# Reshaping an antibody interface with the DivIB POTRA domain

The target is the POTRA domain of the cell division protein DivIB from Paenibacillus polymyxa. The site, approached here by an antibody Fv, is mostly loop, with a helical stretch offering a phenylalanine and serines.

Target sequence: SRVSEIRFDGNVFSTRDQLLNRSGLAVGDQYFGVSSSDISEKLREIQSIQQVTVDKQFPGIIAIHIKEF

Starting Fv: VH: EVQLVESGGGLVQPGGSLRLSCAASGFTFSDYLMNWVRQAPGKGLEWVGQIDTEEDDGTTHYAESVKGRFTISRDDSKNSLYLQMNSLKTEDTAVYYCARLDVDISGTIDYWGQGTTVTVSS VL: DIVMTQTPLSLSVTPGQPASISCKSSQSLEQYDGGYDLNWVLQKPGQSPQRLIYEGSNRFSGVPDRFSGSGSGTDFTLKISRVEAEDVGVYYCMQQYDEFTFGQGTKLEIK

Structure prediction before any mutation:
Amino acid sequence: SRVSEIRFDGNVFSTRDQLLNRSGLAVGDQYFGVSSSDISEKLREIQSIQQVTVDKQFPGIIAIHIKEF
Amino acid sequence: EVQLVESGGGLVQPGGSLRLSCAASGFTFSDYLMNWVRQAPGKGLEWVGQIDTEEDDGTTHYAESVKGRFTISRDDSKNSLYLQMNSLKTEDTAVYYCARLDVDISGTIDYWGQGTTVTVSS
Amino acid sequence: DIVMTQTPLSLSVTPGQPASISCKSSQSLEQYDGGYDLNWVLQKPGQSPQRLIYEGSNRFSGVPDRFSGSGSGTDFTLKISRVEAEDVGVYYCMQQYDEFTFGQGTKLEIK
């Protein structure tokens, strides 16, 4: 199975493109290879981001909830 | 080299319980989703269930035929996968295989253990 | 539940001749980006299952070129261009679009 949709919410200062580039997450990635902790760590390197929650919704959806300062 | 070795099979009466183990080596066990697959005598393969990495909360999924009776768990510190089987029925008689899911390239089961045999009979 | 139907359930082949196994799913296995959640597994006599083909047509490392997978949507085929004695066993297709379901298996024998 592969990632078919990536959703972001809660981002105010960070853009969708910035979040995608920083996390390395892409549509077409192996779904079972998506690491929630890896995504969270990479995204928290963005200065505005306080908290990241990754919700993997089989099949194919990765929902990422952002809390900014 | 990837190795998966199942153990704990045996003869058990209907209604009984049995716990299977799978010892993993040759890879970073904690990075992989793991599966149980079974094969009744003379029959085809049947998926039993899957457990996610502990990083993803160790979420488990089960085939309808075993829901509520079987529990999959893992202990990453021991490189081990477990299958707790309760309320066993004669139709649970099978060889049980431990199987690794490749998370990088194929996204599917890439290595299987040798299997351990469970016989449920009165 | 996705039902996987294999045909034939058994075939007997002279060494050196081709073999073809069909697998049909009750619904499409197409992923968002055009790949397929369809795999092939071989179980040789007395052995555990082993990996063969993933995503419809990709051979796992170490699988000989004579094995090829094709198909789309609901209809998939595994072909062996020149059957060898070591190819005997039961071939299973498996879907992973929604959980995991195996076909009934196709037993390949040498004539």

Numbering is sequential along each chain. Antibody residues are labelled heavy or light, and all others belong to the target. Initially, the heavy chain cups Phe32 and reaches Ser35 to Ser37, while the light chain holds Ser1 and Arg2. All structures and effects here are computed, and none has been confirmed by experiment.

## Around Phe32 and the target's N-terminus

The first variant combines heavy E55Y with light Q31N. Heavy Glu55 hydrogen-bonds to Ser35 and Ser37, while light Gln31 lies against Ser1 and Arg2, bonding to the latter's backbone. The pair ranks worse than the start. No reliable pose emerges, though either change could disrupt those bonds.

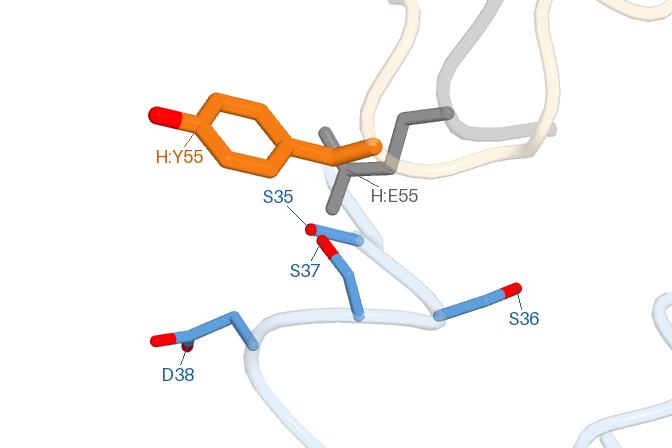
Heavy E55Y beside Ser35 to Asp38, with the old side chain gray, the new one orange and target residues blue. Here and below, any dashes link polar atoms that lie close in one sampled model; some don't hold up in repeat predictions, and the text doesn't count them.

Heavy G107D and light Y97R alter marginal contacts: the glycine grazes Ser1, Gln30 and Phe32, the tyrosine Phe58 and Pro59. The ranking hardly moves, and the start remains the incumbent. Heavy Asp107 bonds to the backbone of Ser1 and Phe32, but some heavy-chain bonds to the serine stretch disappear, perhaps cancelling the gain.

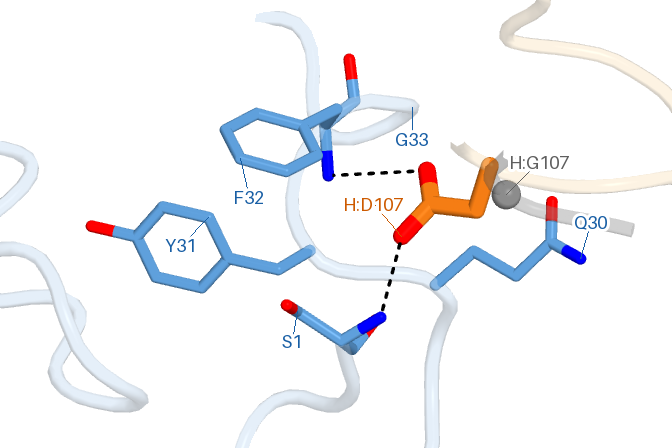
Heavy G107D with Ser1 and Gln30 to Gly33.

Heavy G107R replaces the same glycine near Gln30, while light Q31M removes the amide that meets Arg2. The modelled interaction gets weaker. The geometry is uncertain, but the arginine may be too large, and methionine is a poor hydrogen-bond partner.

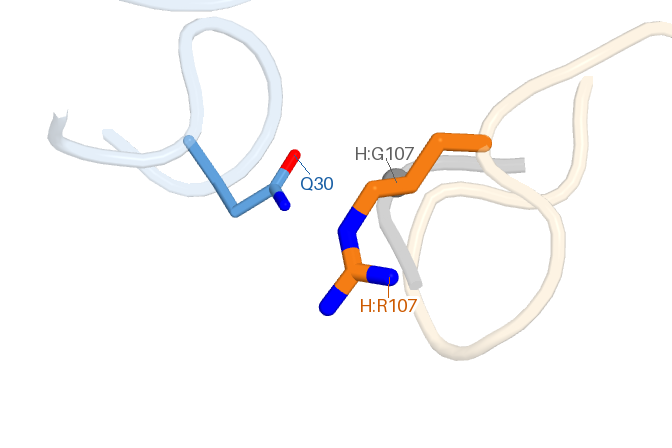
Heavy G107R next to Gln30.

Next come heavy L33F and heavy I105Q, where the leucine rests on Phe32 and the isoleucine's backbone bonds to Gln30. This variant scores below the incumbent. Crowding at Phe32 is conceivable, although there is no dependable structure to inspect.

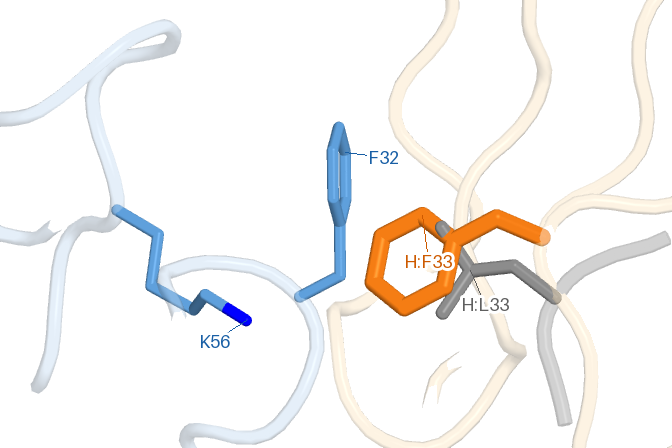
Heavy L33F with Phe32 and Lys56.

Heavy D56N neutralizes an aspartate that bonds to Ser36 and forms a salt bridge with Lys56. Its partner, light Q96N, shortens a residue whose backbone bonds to Ser1. Predicted binding is essentially unchanged, and the incumbent stays. The new contacts cannot be assigned with confidence.

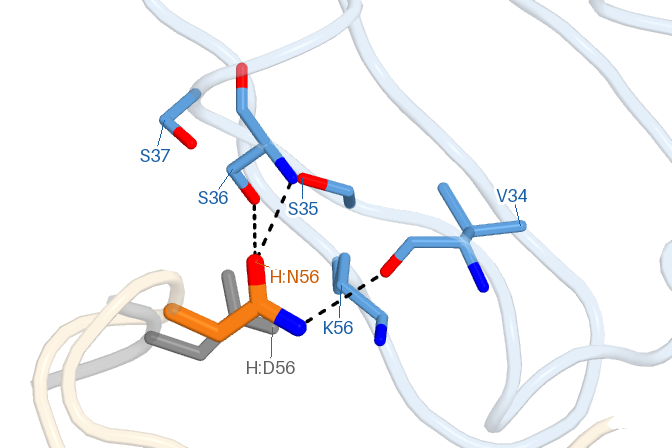
Heavy D56N with Val34 to Ser37 and Lys56.

Heavy L33Y and heavy D56R revisit the leucine on Phe32 and the aspartate facing Lys56. Together they are predicted to destabilize the complex. The pose is unresolved, so repulsion between arginine and lysine, or an oversized ring beside Phe32, remains conjecture.

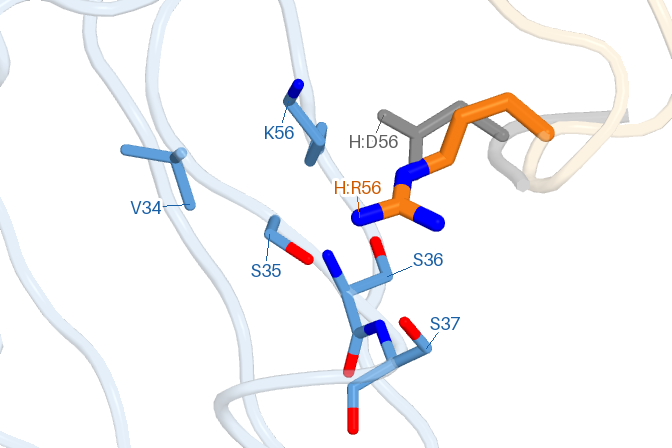
Heavy D56R laid onto the earlier design's pose, near Val34 to Ser37 and Lys56.

Heavy V103L enlarges another residue touching Phe32, and light Q31E puts a charge on the contact with Ser1 and Arg2. The variant ranks worse. It has no trustworthy placement, but a tight fit around Phe32 could leave little room for leucine.

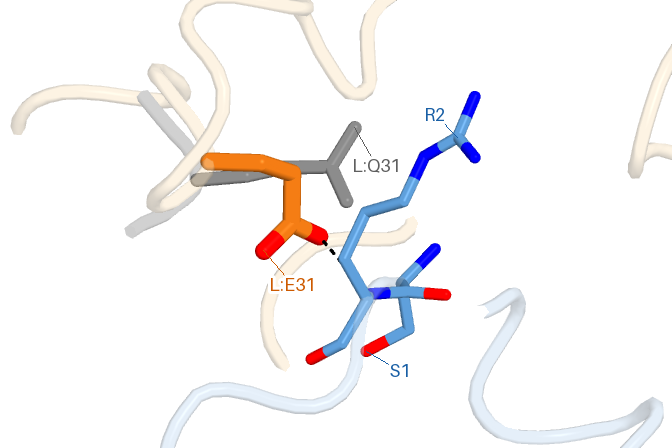
Light Q31E beside Ser1 and Arg2.

Light Q31E, at Ser1 and Arg2, now accompanies light Y97R, at the fringe of Phe58 and Pro59. The modelled interaction gets stronger, and both enter the incumbent. Light Glu31 keeps the glutamine's contacts, light Arg97 stays peripheral, and light Tyr32 gains contact with Gly28. An acid near Arg2 and the chain's amino terminus makes electrostatic sense, which would point to heavy V103L as the previous variant's problem, but no substitution is tested alone.

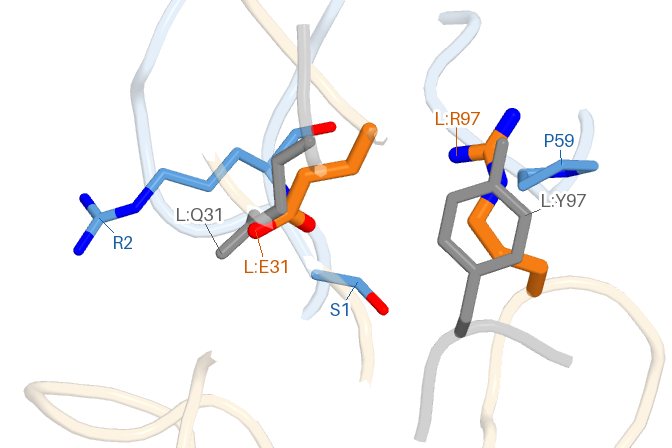
Light Q31E and light Y97R with Ser1, Arg2 and Pro59.

## The serine stretch and the light-chain rim

Heavy D56N and light Q96N return on this background, replacing the partner of Ser36 and Lys56 and a glutamine that now only skims Ser1, Phe32 and Phe58. This time the pair scores below the incumbent. Without a reliable pose, the difference from its earlier tie goes unexplained.

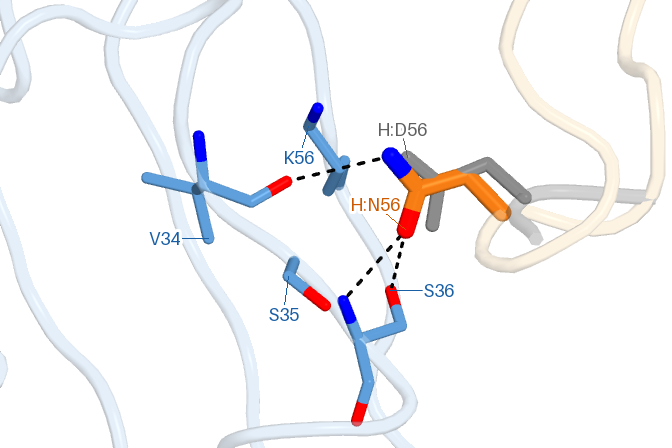
Heavy D56N near Val34 to Ser36 and Lys56.

Heavy E55D shortens the acid bonded to Ser35 and Ser37, and light G35I adds a side chain where glycine makes no lasting contact. The combination is predicted to boost binding and is carried forward. Heavy Asp55 retains those serine bonds and also reaches the Ser36 backbone, light Ile35 leans on Arg2, and light Glu55 regains a bond to Gln30. Closer polar pairing, added packing or both could be responsible.

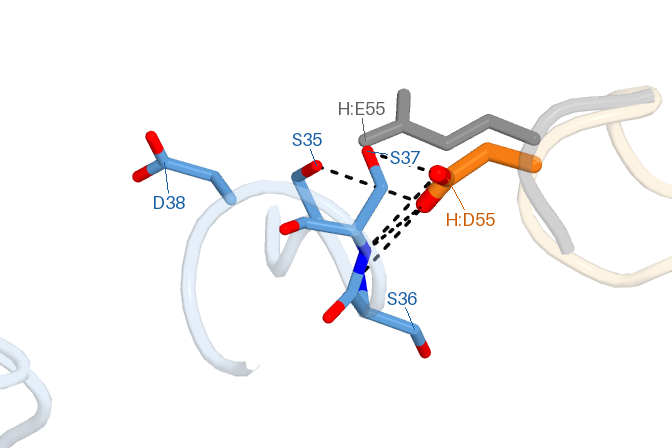
Heavy E55D alongside Ser35 to Asp38.

Heavy D56N, again removing the charge opposite Lys56, is paired with light E99M, at a residue that just brushes Phe58. The result is level with the incumbent, and neither is kept. Heavy Asn56 loses the salt bridge but holds Ser36 and adds bonds to the Val34 and Ser36 backbone, plausibly an even trade. The methionine remains marginal.

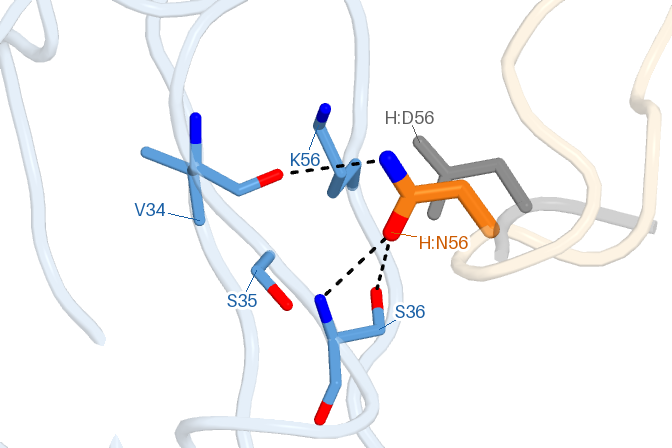
Heavy D56N with Val34, Ser35, Ser36 and Lys56.

Heavy S106T and light R97L change residues in glancing contact, the serine with Gln30 and the arginine with Phe58 and Pro59. The modelled interaction weakens. Both replacements stay peripheral, yet light Glu55 loses its bond to Gln30 and light Gln96 its bond to Ser1, suggesting an indirect effect.

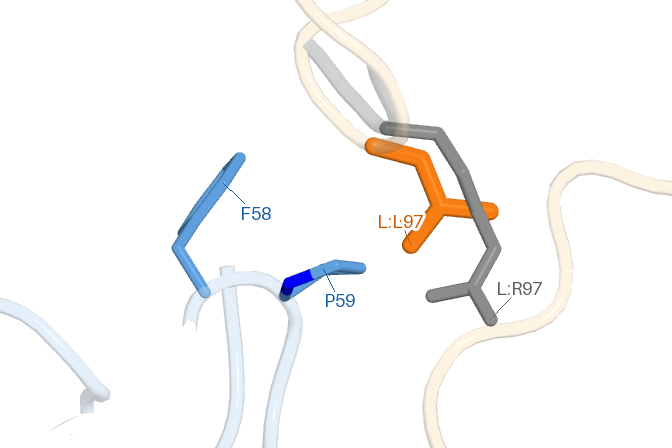
Light R97L beside Phe58 and Pro59.

## The hydrophobic contacts and their polar flanks

Heavy V103F puts a ring in place of the valine on Phe32, while light E31D shortens the acid against Arg2. This variant ranks far worse. Light Asp31 still touches Arg2, but the pose shifts: heavy Phe103 lies on Ser35 and Asp38, and heavy Leu33 leaves Phe32 for Val34 and Ser35. The ring probably cannot fit where the valine sits.

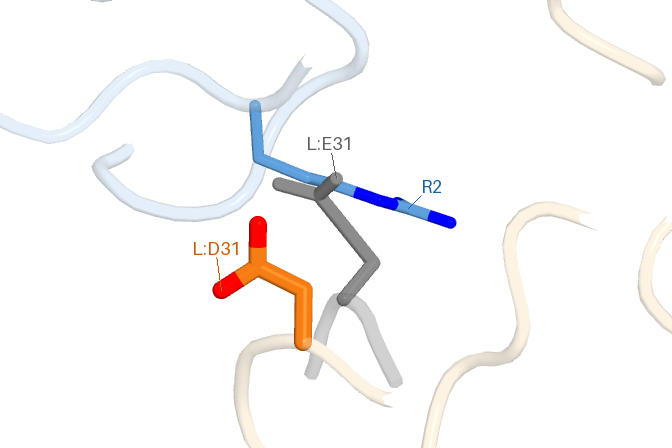
Light E31D near Arg2, with the old binder laid onto the new pose.

Heavy D56N, at the Ser36 and Lys56 contact, next joins light Y32F, which strips the hydroxyl from a ring lying on Val27 and Gly28. The pair is predicted to stabilize the complex and becomes the incumbent. Heavy Asn56 again engages the Val34 and Ser36 backbone, although heavy Asp55 gives up some serine contacts. Light Phe32 preserves the ring's packing. Since earlier variants with this asparagine at best tie, a less polar ring on Val27 may be what helps, but the credit cannot be divided.

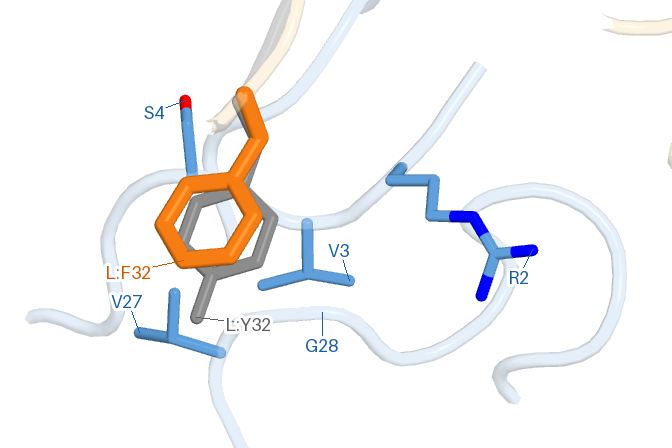
Light Y32F with Arg2 to Ser4, Val27 and Gly28.

Heavy D104E lengthens an acid at the edge of Gln30, and light E31L makes the contact with Ser1 and Arg2 nonpolar. They are predicted to diminish binding. The leucine touches the same residues, but light Ile35 loses Arg2. Both that packing and the missing charge may matter.

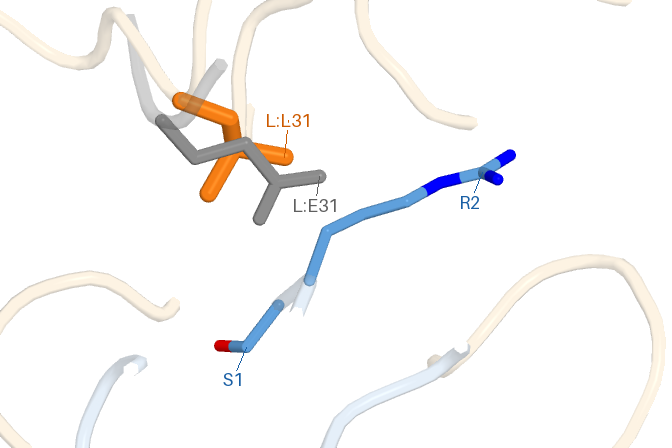
Light E31L against Ser1 and Arg2.

Heavy V103M varies the valine on Phe32, while light E55N replaces the glutamate that pairs with Arg2 and bonds to Gln30. The modelled interaction gets much weaker. Methionine still meets Phe32 and extends to Gly33, whereas light Asn55 has no persistent target contact. The lost salt bridge is the likelier cause, though extra bulk could contribute.

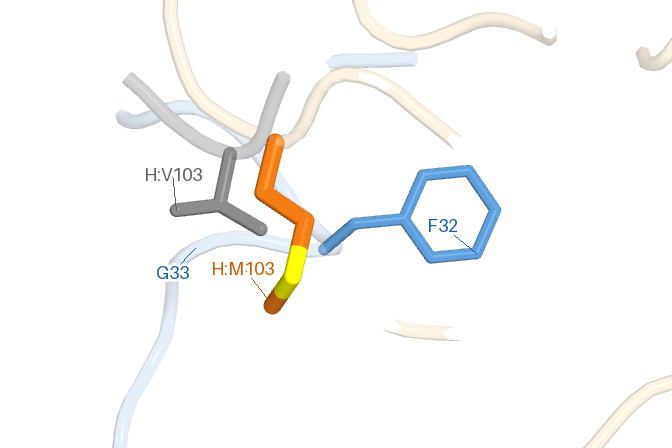
Heavy V103M beside Phe32 and Gly33.

Heavy Q50T trims a residue grazing Phe32, and heavy D55M removes the carboxylate bonded to Ser35. The variant scores below the incumbent. Threonine falls out of contact, and methionine keeps a main-chain bond to Ser37 while settling against Ser37 and Asp38. That packing seems a poor exchange for the Ser35 bond.

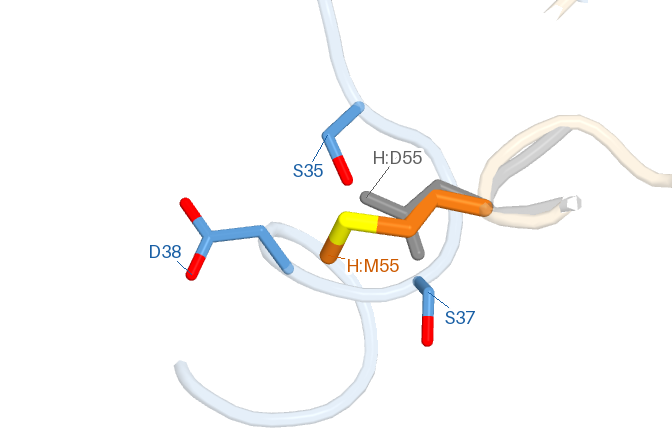
Heavy D55M with Ser35, Ser37 and Asp38.

Heavy N56D reverts the asparagine bonded to Val34 and Ser36, and heavy S106E adds an acid where serine scarcely reaches Gln30. The pair ranks far worse. The Lys56 salt bridge returns and heavy Asp55 recovers backbone bonds, but those made by the asparagine vanish, and heavy Glu106 finds no firm partner. Adding charge to already acidic loops may be costly, though the contacts do not explain so large a drop.

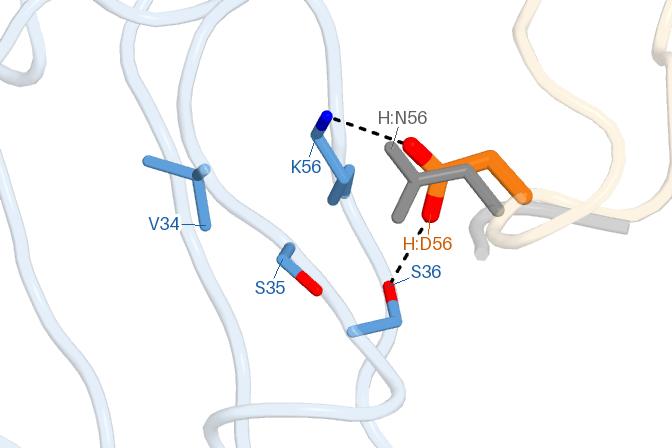
Heavy N56D near Val34 to Ser36 and Lys56.

## The interface as a whole

The best design carries heavy E55D and D56N with light Q31E, Y32F, G35I and Y97R. It ranks far better than the start, and its interface is confidently predicted.

Final Fv: VH: EVQLVESGGGLVQPGGSLRLSCAASGFTFSDYLMNWVRQAPGKGLEWVGQIDTEDNDGTTHYAESVKGRFTISRDDSKNSLYLQMNSLKTEDTAVYYCARLDVDISGTIDYWGQGTTVTVSS VL: DIVMTQTPLSLSVTPGQPASISCKSSQSLEEFDGIYDLNWVLQKPGQSPQRLIYEGSNRFSGVPDRFSGSGSGTDFTLKISRVEAEDVGVYYCMQQRDEFTFGQGTKLEIK

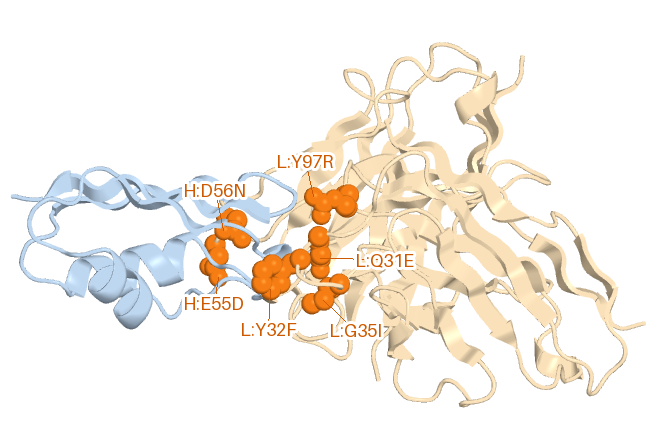
The final complex, with the target pale blue, the binder pale orange and side chains that differ from the start as orange spheres.

The predictions favor a hydrophobic cradle for target Phe32, built from heavy Leu33, heavy Leu101, heavy Val103 and light Phe100. Around Ser1 and Arg2 they favor acids at light 31, 37 and 55, with aliphatic packing from light Ile35, while light Phe32 covers Val27 and Gly28. The serine stretch suits short polar side chains, heavy Asp55 and heavy Asn56, and a salt bridge to Lys56 appears dispensable. Backbone bonds from heavy Ile105 to Gln30 and light Gln96 to Ser1 complete the interface.

Because substitutions come in pairs, individual preferences remain inferences. Still, the predictions argue against larger residues at heavy 33 or 103, bulky ones at heavy 55 or 56, an added acid at heavy 106, and removing the light Glu55 carboxylate from Arg2.